# Fitting a minibinder to the acidic face of an Ig-like domain

How can a small protein grip a surface that is both oily and negatively charged? This site, on an Ig-like domain-containing protein from jawed vertebrates, places hydrophobic strand residues beside a loop rich in aspartate and glutamate. A binder has to cover the first without stripping water from the second, unless it offers polar partners in return.

Target sequence: MSSTAPPPVGCSIIISDPQVQEAAIRIQASYRGHRSRSELRSRGPPRLLEDLLDVVLVEGSAARLWCRVSAFPDPFIVWSKDGVALQDSHKHRYVFEDPDVVALVVRDGDLSDLGRYMVTIKNAFGETQGSACILVEVPAKVSKGPESLRSKRGCTVTLKAEVSGEPPPLVAWLKDGDDIEEDERVFFDVGDTSSILTIKSVQPQDSGRYEVFVENHLGTDQSFARLDVF

The starting minibinder, 75 residues long: MIIKGEDYEFKIEIVRENEENVKVQYILIILDTGKKYQKLKKIKKKEYEENKDKIIEKLIKKLKIALKRYKEAKQ

Here is the predicted structure of the unmutated complex.
């Protein structure tokens, strides 16, 4: 039996690459077992019947990029992220579904999964590609809460929280369960990854239990600190 | 509601409400950088309905103060 035919000029793929070989072997075996005779009879370059679409991946969850492909002879399939080939693995699982769906499942999502993903589909007659982005969302969280502190009256005090989330969270500060009444003396700022409550000229009645609260559509979080003014 | 300035916007909206509470976001947007400073206030629904105009006036005032601090830091 002859080996695989060499690709056309200008469509070189390094077949000996272990990532390419591992992915290609899985795809070819699956494709032979599930191929529809009526849709895959004609020899020719691969064609995308349905393109990839961007997907949202929530932290800790899985996302599925998929397309539909017509290809005969059986193609190589390689997924890549930002130009780097992905091995079939627990993290980046290659999936083939009857009769013509090619998918990548990205598991255990986190912010590093943000990027442009590409599927490359090649046989002896040519190649095609699809691309889409994975957009990562993260529940709102207080990654580092404010620290409890004591201060003499008359000083300026700050309570700082580090916050995270995608989309960026909404932030509130509370004292003893009530929203802070902001003015020129007591106010908070919200930055990209932090929020700072400032209390100028602290007074003994500023003592209490302070809370930072964060929220996006994926969740909420909070953290507490005690301020004692003497 | 949106209040537009030459180099900024203030935005005040209800983002969620239920039988007990209204959650209002109030946002300072810096137009030349696109940065947004997003704050949330949770208000009892009865209090909001009884004092809506005053609450909104207070939130606008807070945003004006935030804008002033931003401009002073940028000097």
């Amino acid at each position: 039996m002859s080996s695989t035919a060499p690709p056309p000029v200008g469509c070189s793929i390094i077949i000996s690459d272990p990532q390419v070989q591992e992915a290609a072997i899985r795809i070819q075996a699956s494709y032979r077992g599930h191929r529809s005779r009526s849709e895959l009879r004609s020899r020719g370059p691969p064609r995308l019947l349905e393109d990839l679409l961007d997907v949202v991946l929530v932290e800790g969850s899985a996302a599925r990029l998929w397309c539909r492909v017509s290809a005969f002879p059986d193609p190589f399939i390689v997924w890549s992220k930002d130009g780097v080939a992905l091995q079939d693995s627990h993290k980046h699982r290659y999936v083939f579904e009857d009769p013509d769906v090619v998918a990548l499942v990205v598991r255990d999502g986190d912010l590093s999964d943000l990027g442009r993903y590409m599927v490359t589909i090649k046989n002896a007659f040519g190649e095609t590609q699809g691309s889409a982005c994975i957009l990562v969302e993260v529940p709102a969280k207080v990654s580092k809460g404010p620290e409890s502190l004591r201060s003499k009256r008359g000083c300026t005090v700050t309570l700082k929280a580090e916050v995270s989330g995608e989309p960026p969270p909404l932030v509130a500060w509370l004292k003893d369960g009530d929203d802070i009444e902001e003015d020129e003396r007591v106010f908070f700022d919200v930055g990209d990854t932090s929020s700072i409550l400032t209390i100028k000229s602290v007074q003994p009645q500023d003592s209490g239990r302070y809370e930072v609260f964060v929220e996006n559509h994926l969740g909420t979080d909070q953290s507490f600190a005690r301020l004692d003014v003497f | 509601m949106i209040i537009k300035g030459e180099d900024y916007e203030f935005k005040i909206e209800i983002v969620r409400e239920n039988e007990e509470n209204v959650k209002v976001q109030y946002i300072l947007i810096i137009l030349d950088t696109g940065k947004k400073y997003q704050k949330l206030k949770k208000i009892k629904k009865k209090e909001y309905e009884e004092n809506k105009d005053k609450i909104i006036e207070k939130l606008i005032k807070k945003l004006k103060i935030a804008l002033k601090r931003y401009k002073e830091a940028k000097q």

All structures and effects described here come from computation, and none has been measured in an experiment.

Initially, the binder's fourth strand lies along the target, with L40 touching target L170 and F213 and forming backbone hydrogen bonding with V171. Binder lysines face the acidic loop at D179–E184, while R16 and K23 pair with target E215. Each candidate adds one mutation to the current lead, beginning with this design.

## R69→M

R69→M, in the binder's helix, is predicted to bind worse. Arginine rests against target F187 and forms a salt bridge with D189. Methionine keeps a long chain but has no charge, and the model cannot place this candidate reliably.

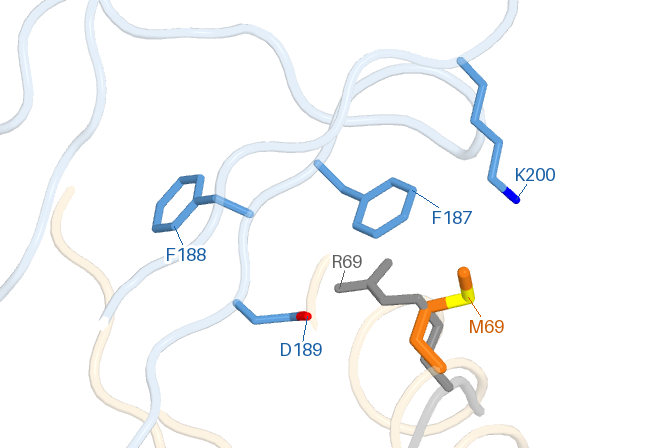
R69→M near target F187, F188, D189 and K200, with the old side chain gray, the new one orange and target residues blue. In every panel, a dashed line is a polar contact in that particular model; the text goes by what most predictions agree on, which may be fewer bonds.

## Q38→N

Q38→N, on the fourth strand, comes out ahead in the prediction and becomes the current lead. The shorter amide still touches target L170, and its backbone now hydrogen-bonds with V171, suggesting closer strand pairing. Elsewhere, binder Y37 settles against target V190, while R69 loses its bridge to D189.

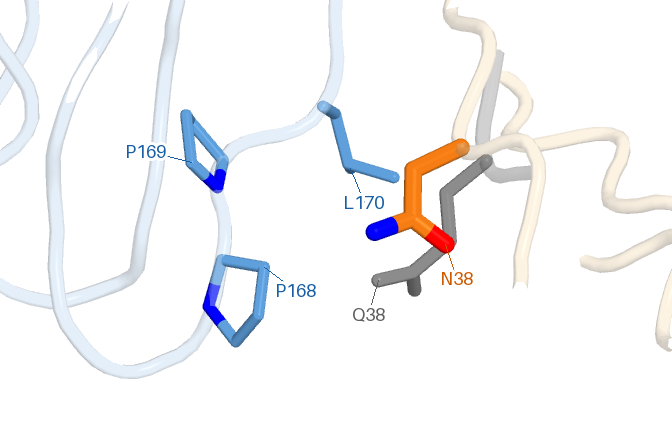
Q38→N beside target P168, P169 and L170.

## R69→K

R69→K scores below the current lead. Here the arginine lies on target F187, near the similarly charged K200. Lysine preserves the charge yet yields no dependable pose, so arginine's flat guanidinium group, well suited to an aromatic ring, may be what matters.

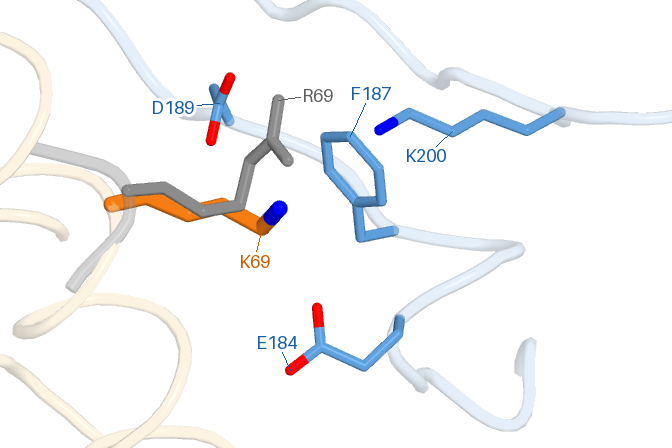
R69→K with target E184, F187, D189 and K200.

## K42→N

For K42→N, on the fourth strand, the predicted effect is negative. Both residues only graze target D179, and binder Y37 loses contact with V190. Removing a positive charge near the acidic loop could contribute, but the contacts give no clear explanation.

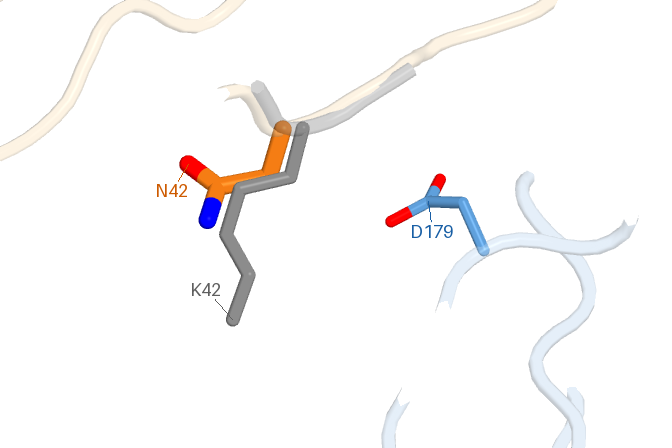
K42→N next to target D179.

## R69→E

R69→E is predicted to bind far worse, with no trustworthy placement. Although an acid might seem to complement target K200, it gives up arginine's contact with F187 and would probably repel D189.

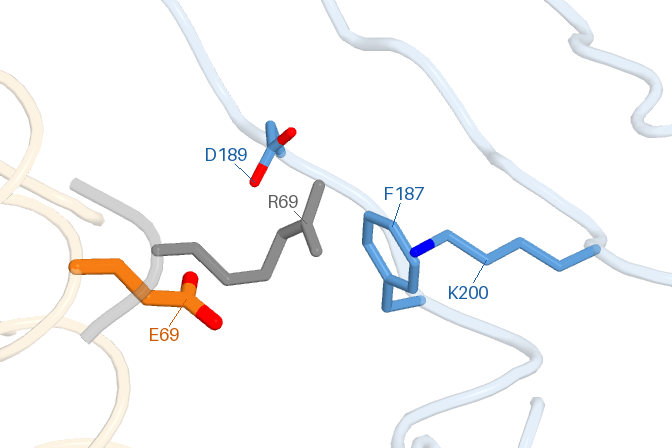
R69→E among target F187, D189 and K200.

## K39→M

K39→M, on the fourth strand, falls far behind in the prediction. Lysine's amine forms a salt bridge with target E182 and a hydrogen bond to the F188 backbone, while the side chain lies against F188 and V190. Methionine can imitate only the hydrocarbon portion, which likely explains why the pose becomes uncertain.

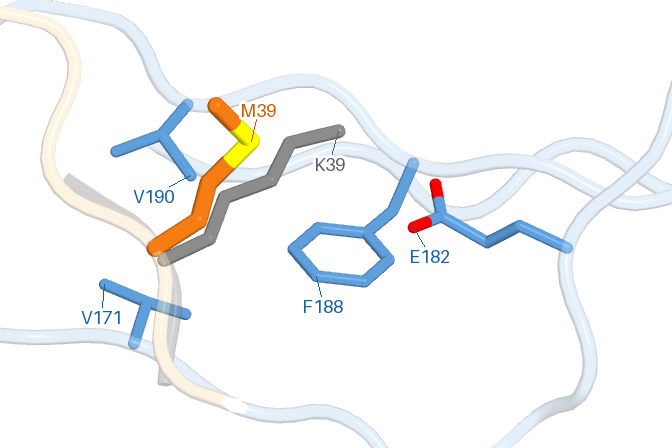
K39→M with target V171, E182, F188 and V190.

## Y26→H

Y26→H, on the third strand, is predicted to be harmful. Tyrosine hydrogen-bonds to target E182. Histidine can also donate a hydrogen bond, but its reach may be too short, and no reliable binding mode emerges.

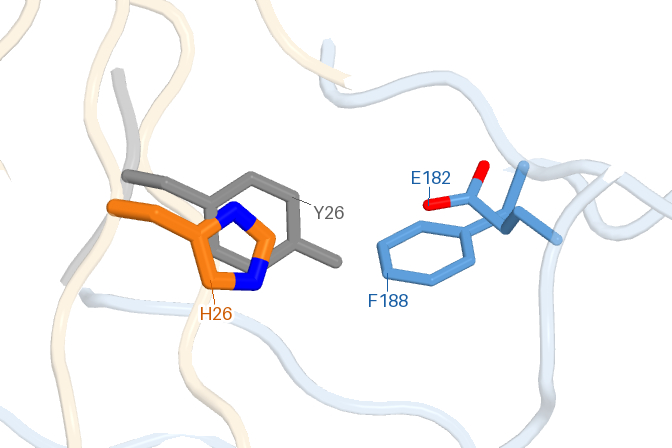
Y26→H near target E182 and F188.

## K36→A

K36→A, on the fourth strand, scores below the current lead. Lysine only brushes target V190; alanine makes no lasting contact, and neighbouring Y37 also leaves V190. These small changes do not clearly account for the result.

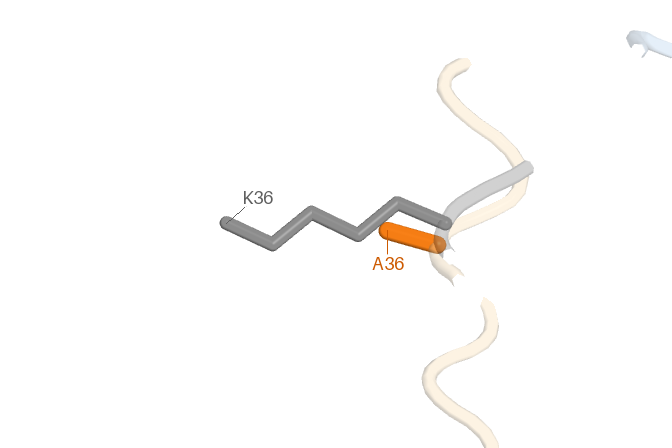
K36→A, with no target residue close enough to be drawn.

## I65→M

I65→M, in the helix, is predicted to bind better and becomes the current lead. Isoleucine has no persistent target contact, whereas the longer, unbranched methionine reaches D183 and E184, plausibly adding contact area along the loop. Binder R69 also regains its salt bridge with D189, although K39 slips off V190.

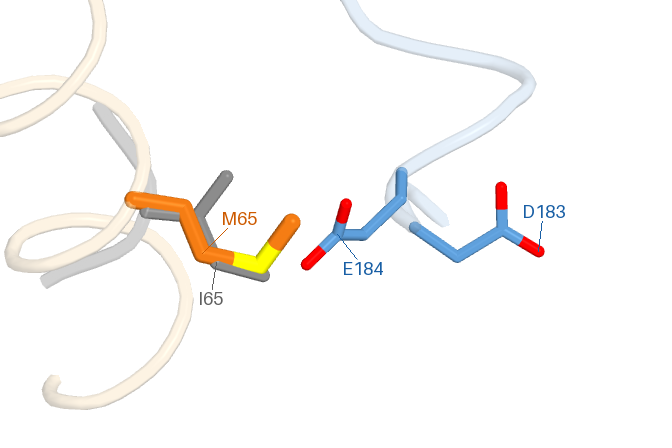
I65→M beside target D183 and E184.

## Y26→N

The predicted effect of Y26→N is negative. Tyrosine's hydrogen bond to target E182 disappears, and asparagine finds no steady partner. As with histidine, a shorter polar group seems unable to substitute.

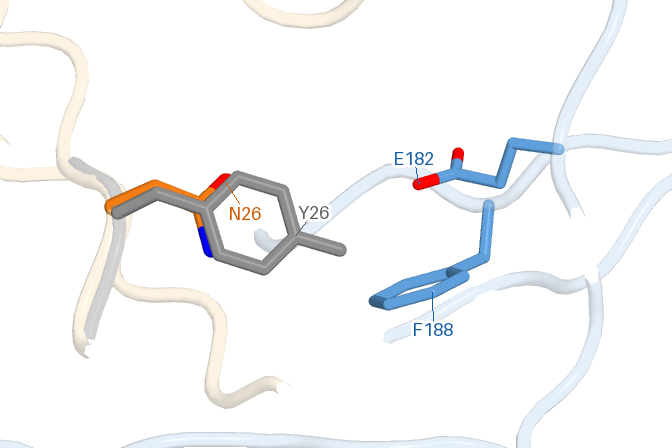
Y26→N near target E182 and F188.

## R69→M in the N38, M65 background

R69→M now scores far below the current lead. The arginine it removes both covers target F187 and pairs with D189, and without it the pose is again unresolved. Methionine, lysine and glutamate all fall short here, pointing to a need for arginine's shape as well as its charge.

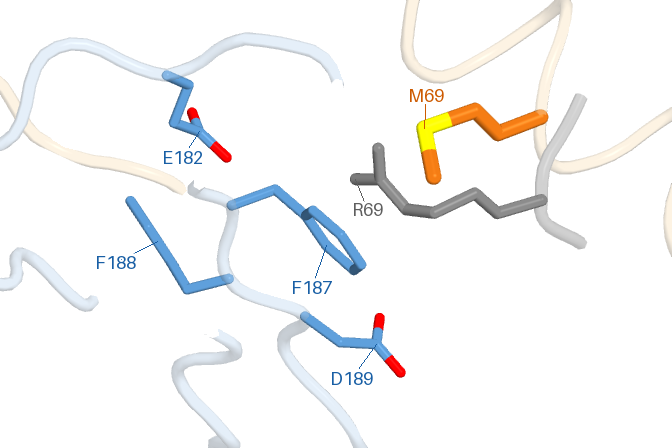
R69→M with target E182, F187, F188 and D189.

## Y26→F

Y26→F is predicted to be very harmful, leaving the binder without a convincing placement. Phenylalanine retains the ring and removes only the hydroxyl that bonds to target E182. Taken with histidine and asparagine, this suggests that the position wants a polar tip at tyrosine's full reach.

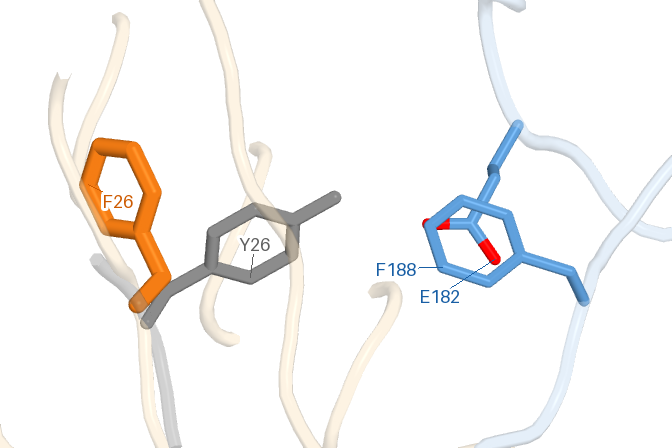
Y26→F laid onto the earlier design's pose, near target E182 and F188.

## K62→E

K62→E, in the helix, comes out ahead in the prediction and is the new current lead. Lysine forms a salt bridge with target E181 and touches E182. Glutamate loses the bridge and stays against E182 despite their like charges. Meanwhile, binder K41 exchanges its own E181 bridge for a hydrogen bond to the I180 backbone. Simple charge matching would suggest the opposite outcome, and the contacts do not settle the cause.

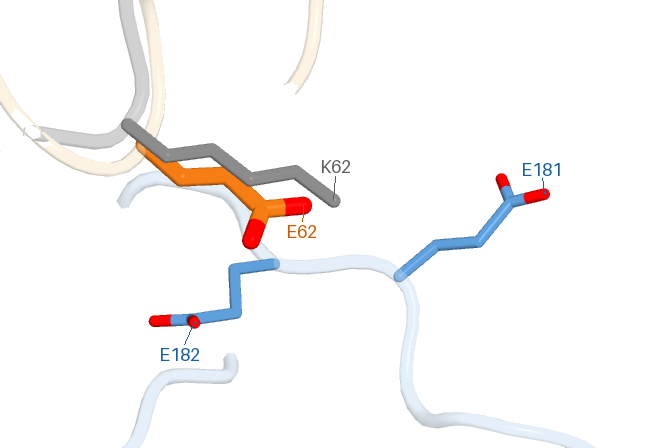
K62→E beside target E181 and E182.

## K39→F

K39→F is predicted to bind much worse and gives no credible pose. An aromatic ring might suit target F188, but it cannot replace lysine's bonds to E182 and the F188 backbone. Methionine lacks the same ability, so the amine appears essential.

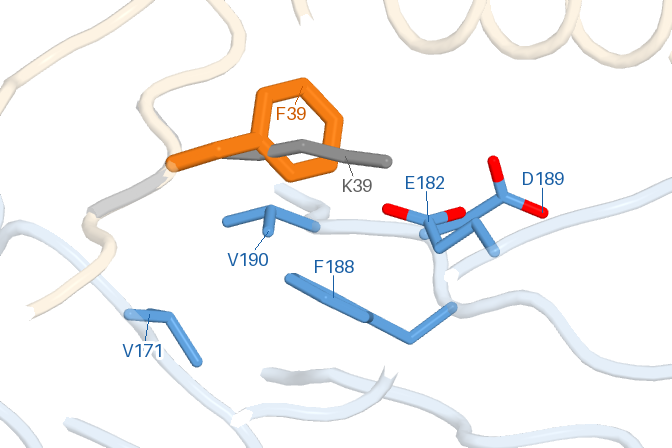
K39→F laid onto the earlier design's pose, with target V171, E182, F188, D189 and V190.

## Y37→S

Y37→S, on the fourth strand, is predicted to be helpful and is carried forward as the current lead. Tyrosine lies against target V190, which serine scarcely reaches. Binder K39 regains contact with V190, while K41 loses its bond to I180. The smaller residue may let K39 seat more fully, and the tyrosine's own contact appears dispensable.

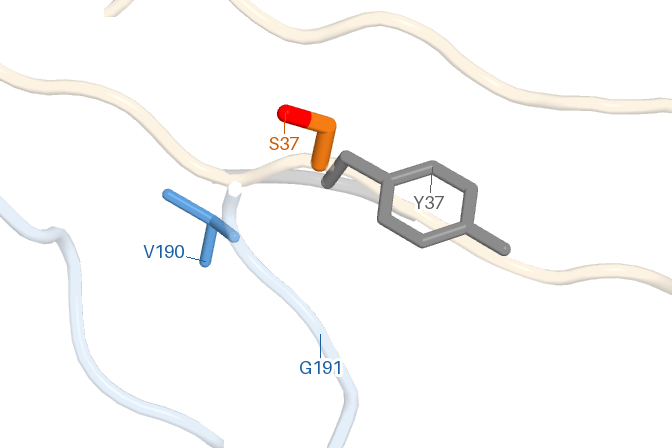
Y37→S next to target V190 and G191.

## E62→M

E62→M scores about level with the current lead, which keeps E62. Methionine touches target E182 without the charge repulsion. Binder Y26 recovers a hydrogen bond to E182 that had lapsed, and K41 bridges to E181 again, but K39 leaves V190. Since a neutral residue does as well, the earlier gain may owe more to removing lysine than to adding an acid.

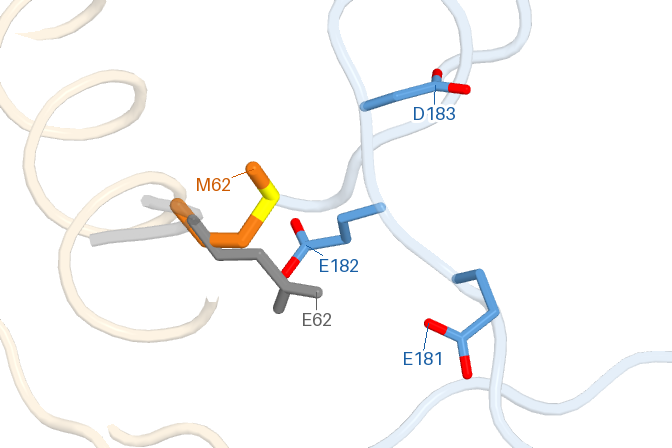
E62→M with target E181, E182 and D183.

## K45→R

K45→R, in the helix, is predicted to be harmless but brings no gain, so K45 stays. Neither residue holds a contact with the target, consistent with a conservative swap outside the interface.

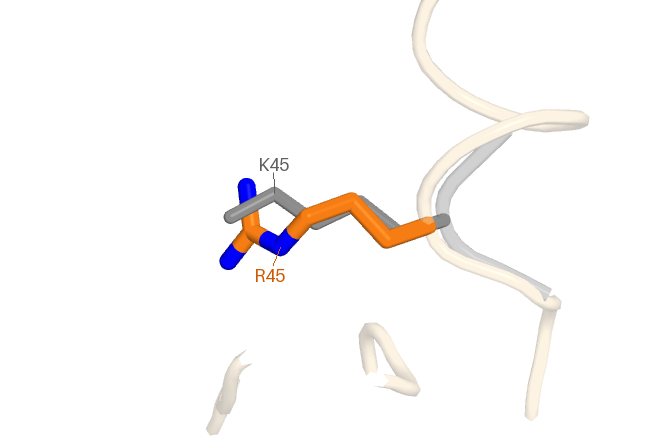
K45→R, with no target residue near enough to be drawn.

## Q25→A

For Q25→A, on the third strand, the predicted effect is neutral, and Q25 is retained. Alanine still touches target L170, and binder V15 now joins it there. The glutamine amide therefore seems unnecessary for covering this leucine.

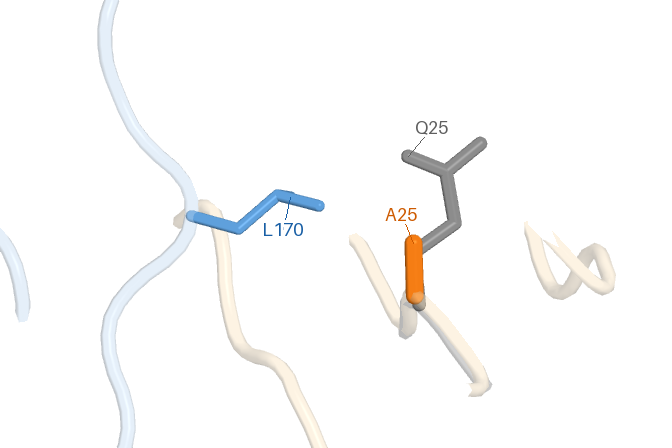
Q25→A beside target L170.

## What this target wants from a binder

The best design combines Y37→S, Q38→N, K62→E and I65→M. It is predicted to bind far better than the start, with a confidently modelled interface.

Final sequence: MIIKGEDYEFKIEIVRENEENVKVQYILIILDTGKKSNKLKKIKKKEYEENKDKIIEKLIKELKMALKRYKEAKQ

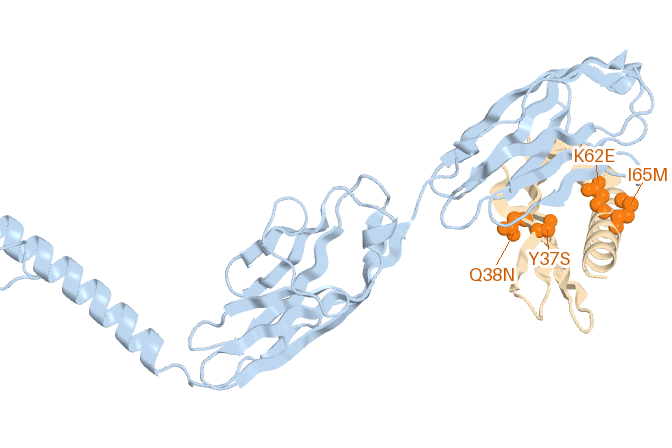
The whole final complex, with the target pale blue, the binder pale orange and the side chains that differ from the start as orange spheres.

The predictions favor a binder strand that pairs with target V171 through the backbones of N38 and L40 while covering L170 and F213. Along it, they favor small serine over tyrosine at 37, and keeping lysines at 36 and 42. Binder K41 and K42 meet target D179, and R16 and K23 pair with E215, although mutations at 16, 23, 40 and 41 are untested.

The clearest preferences are for side chains that combine packing with a polar tip: lysine at 39 for target E182 and F188, and arginine at 69 for F187 and D189. Tyrosine is also preferred at 26, though its bond to E182 is not seen in the final model. In the helix, methionine at 65 reaches target D183, and position 62 accepts glutamate or methionine. Positions 25 and 45 tolerate the substitutions tried.

The predictions argue against purely hydrophobic replacements at 26, 39 and 69, shorter polar residues at 26, and lysine or glutamate at 69. They also caution against assuming that every residue facing the acidic loop should be positive: the charge is essential in the model at 39, yet the design scores better without it at 62.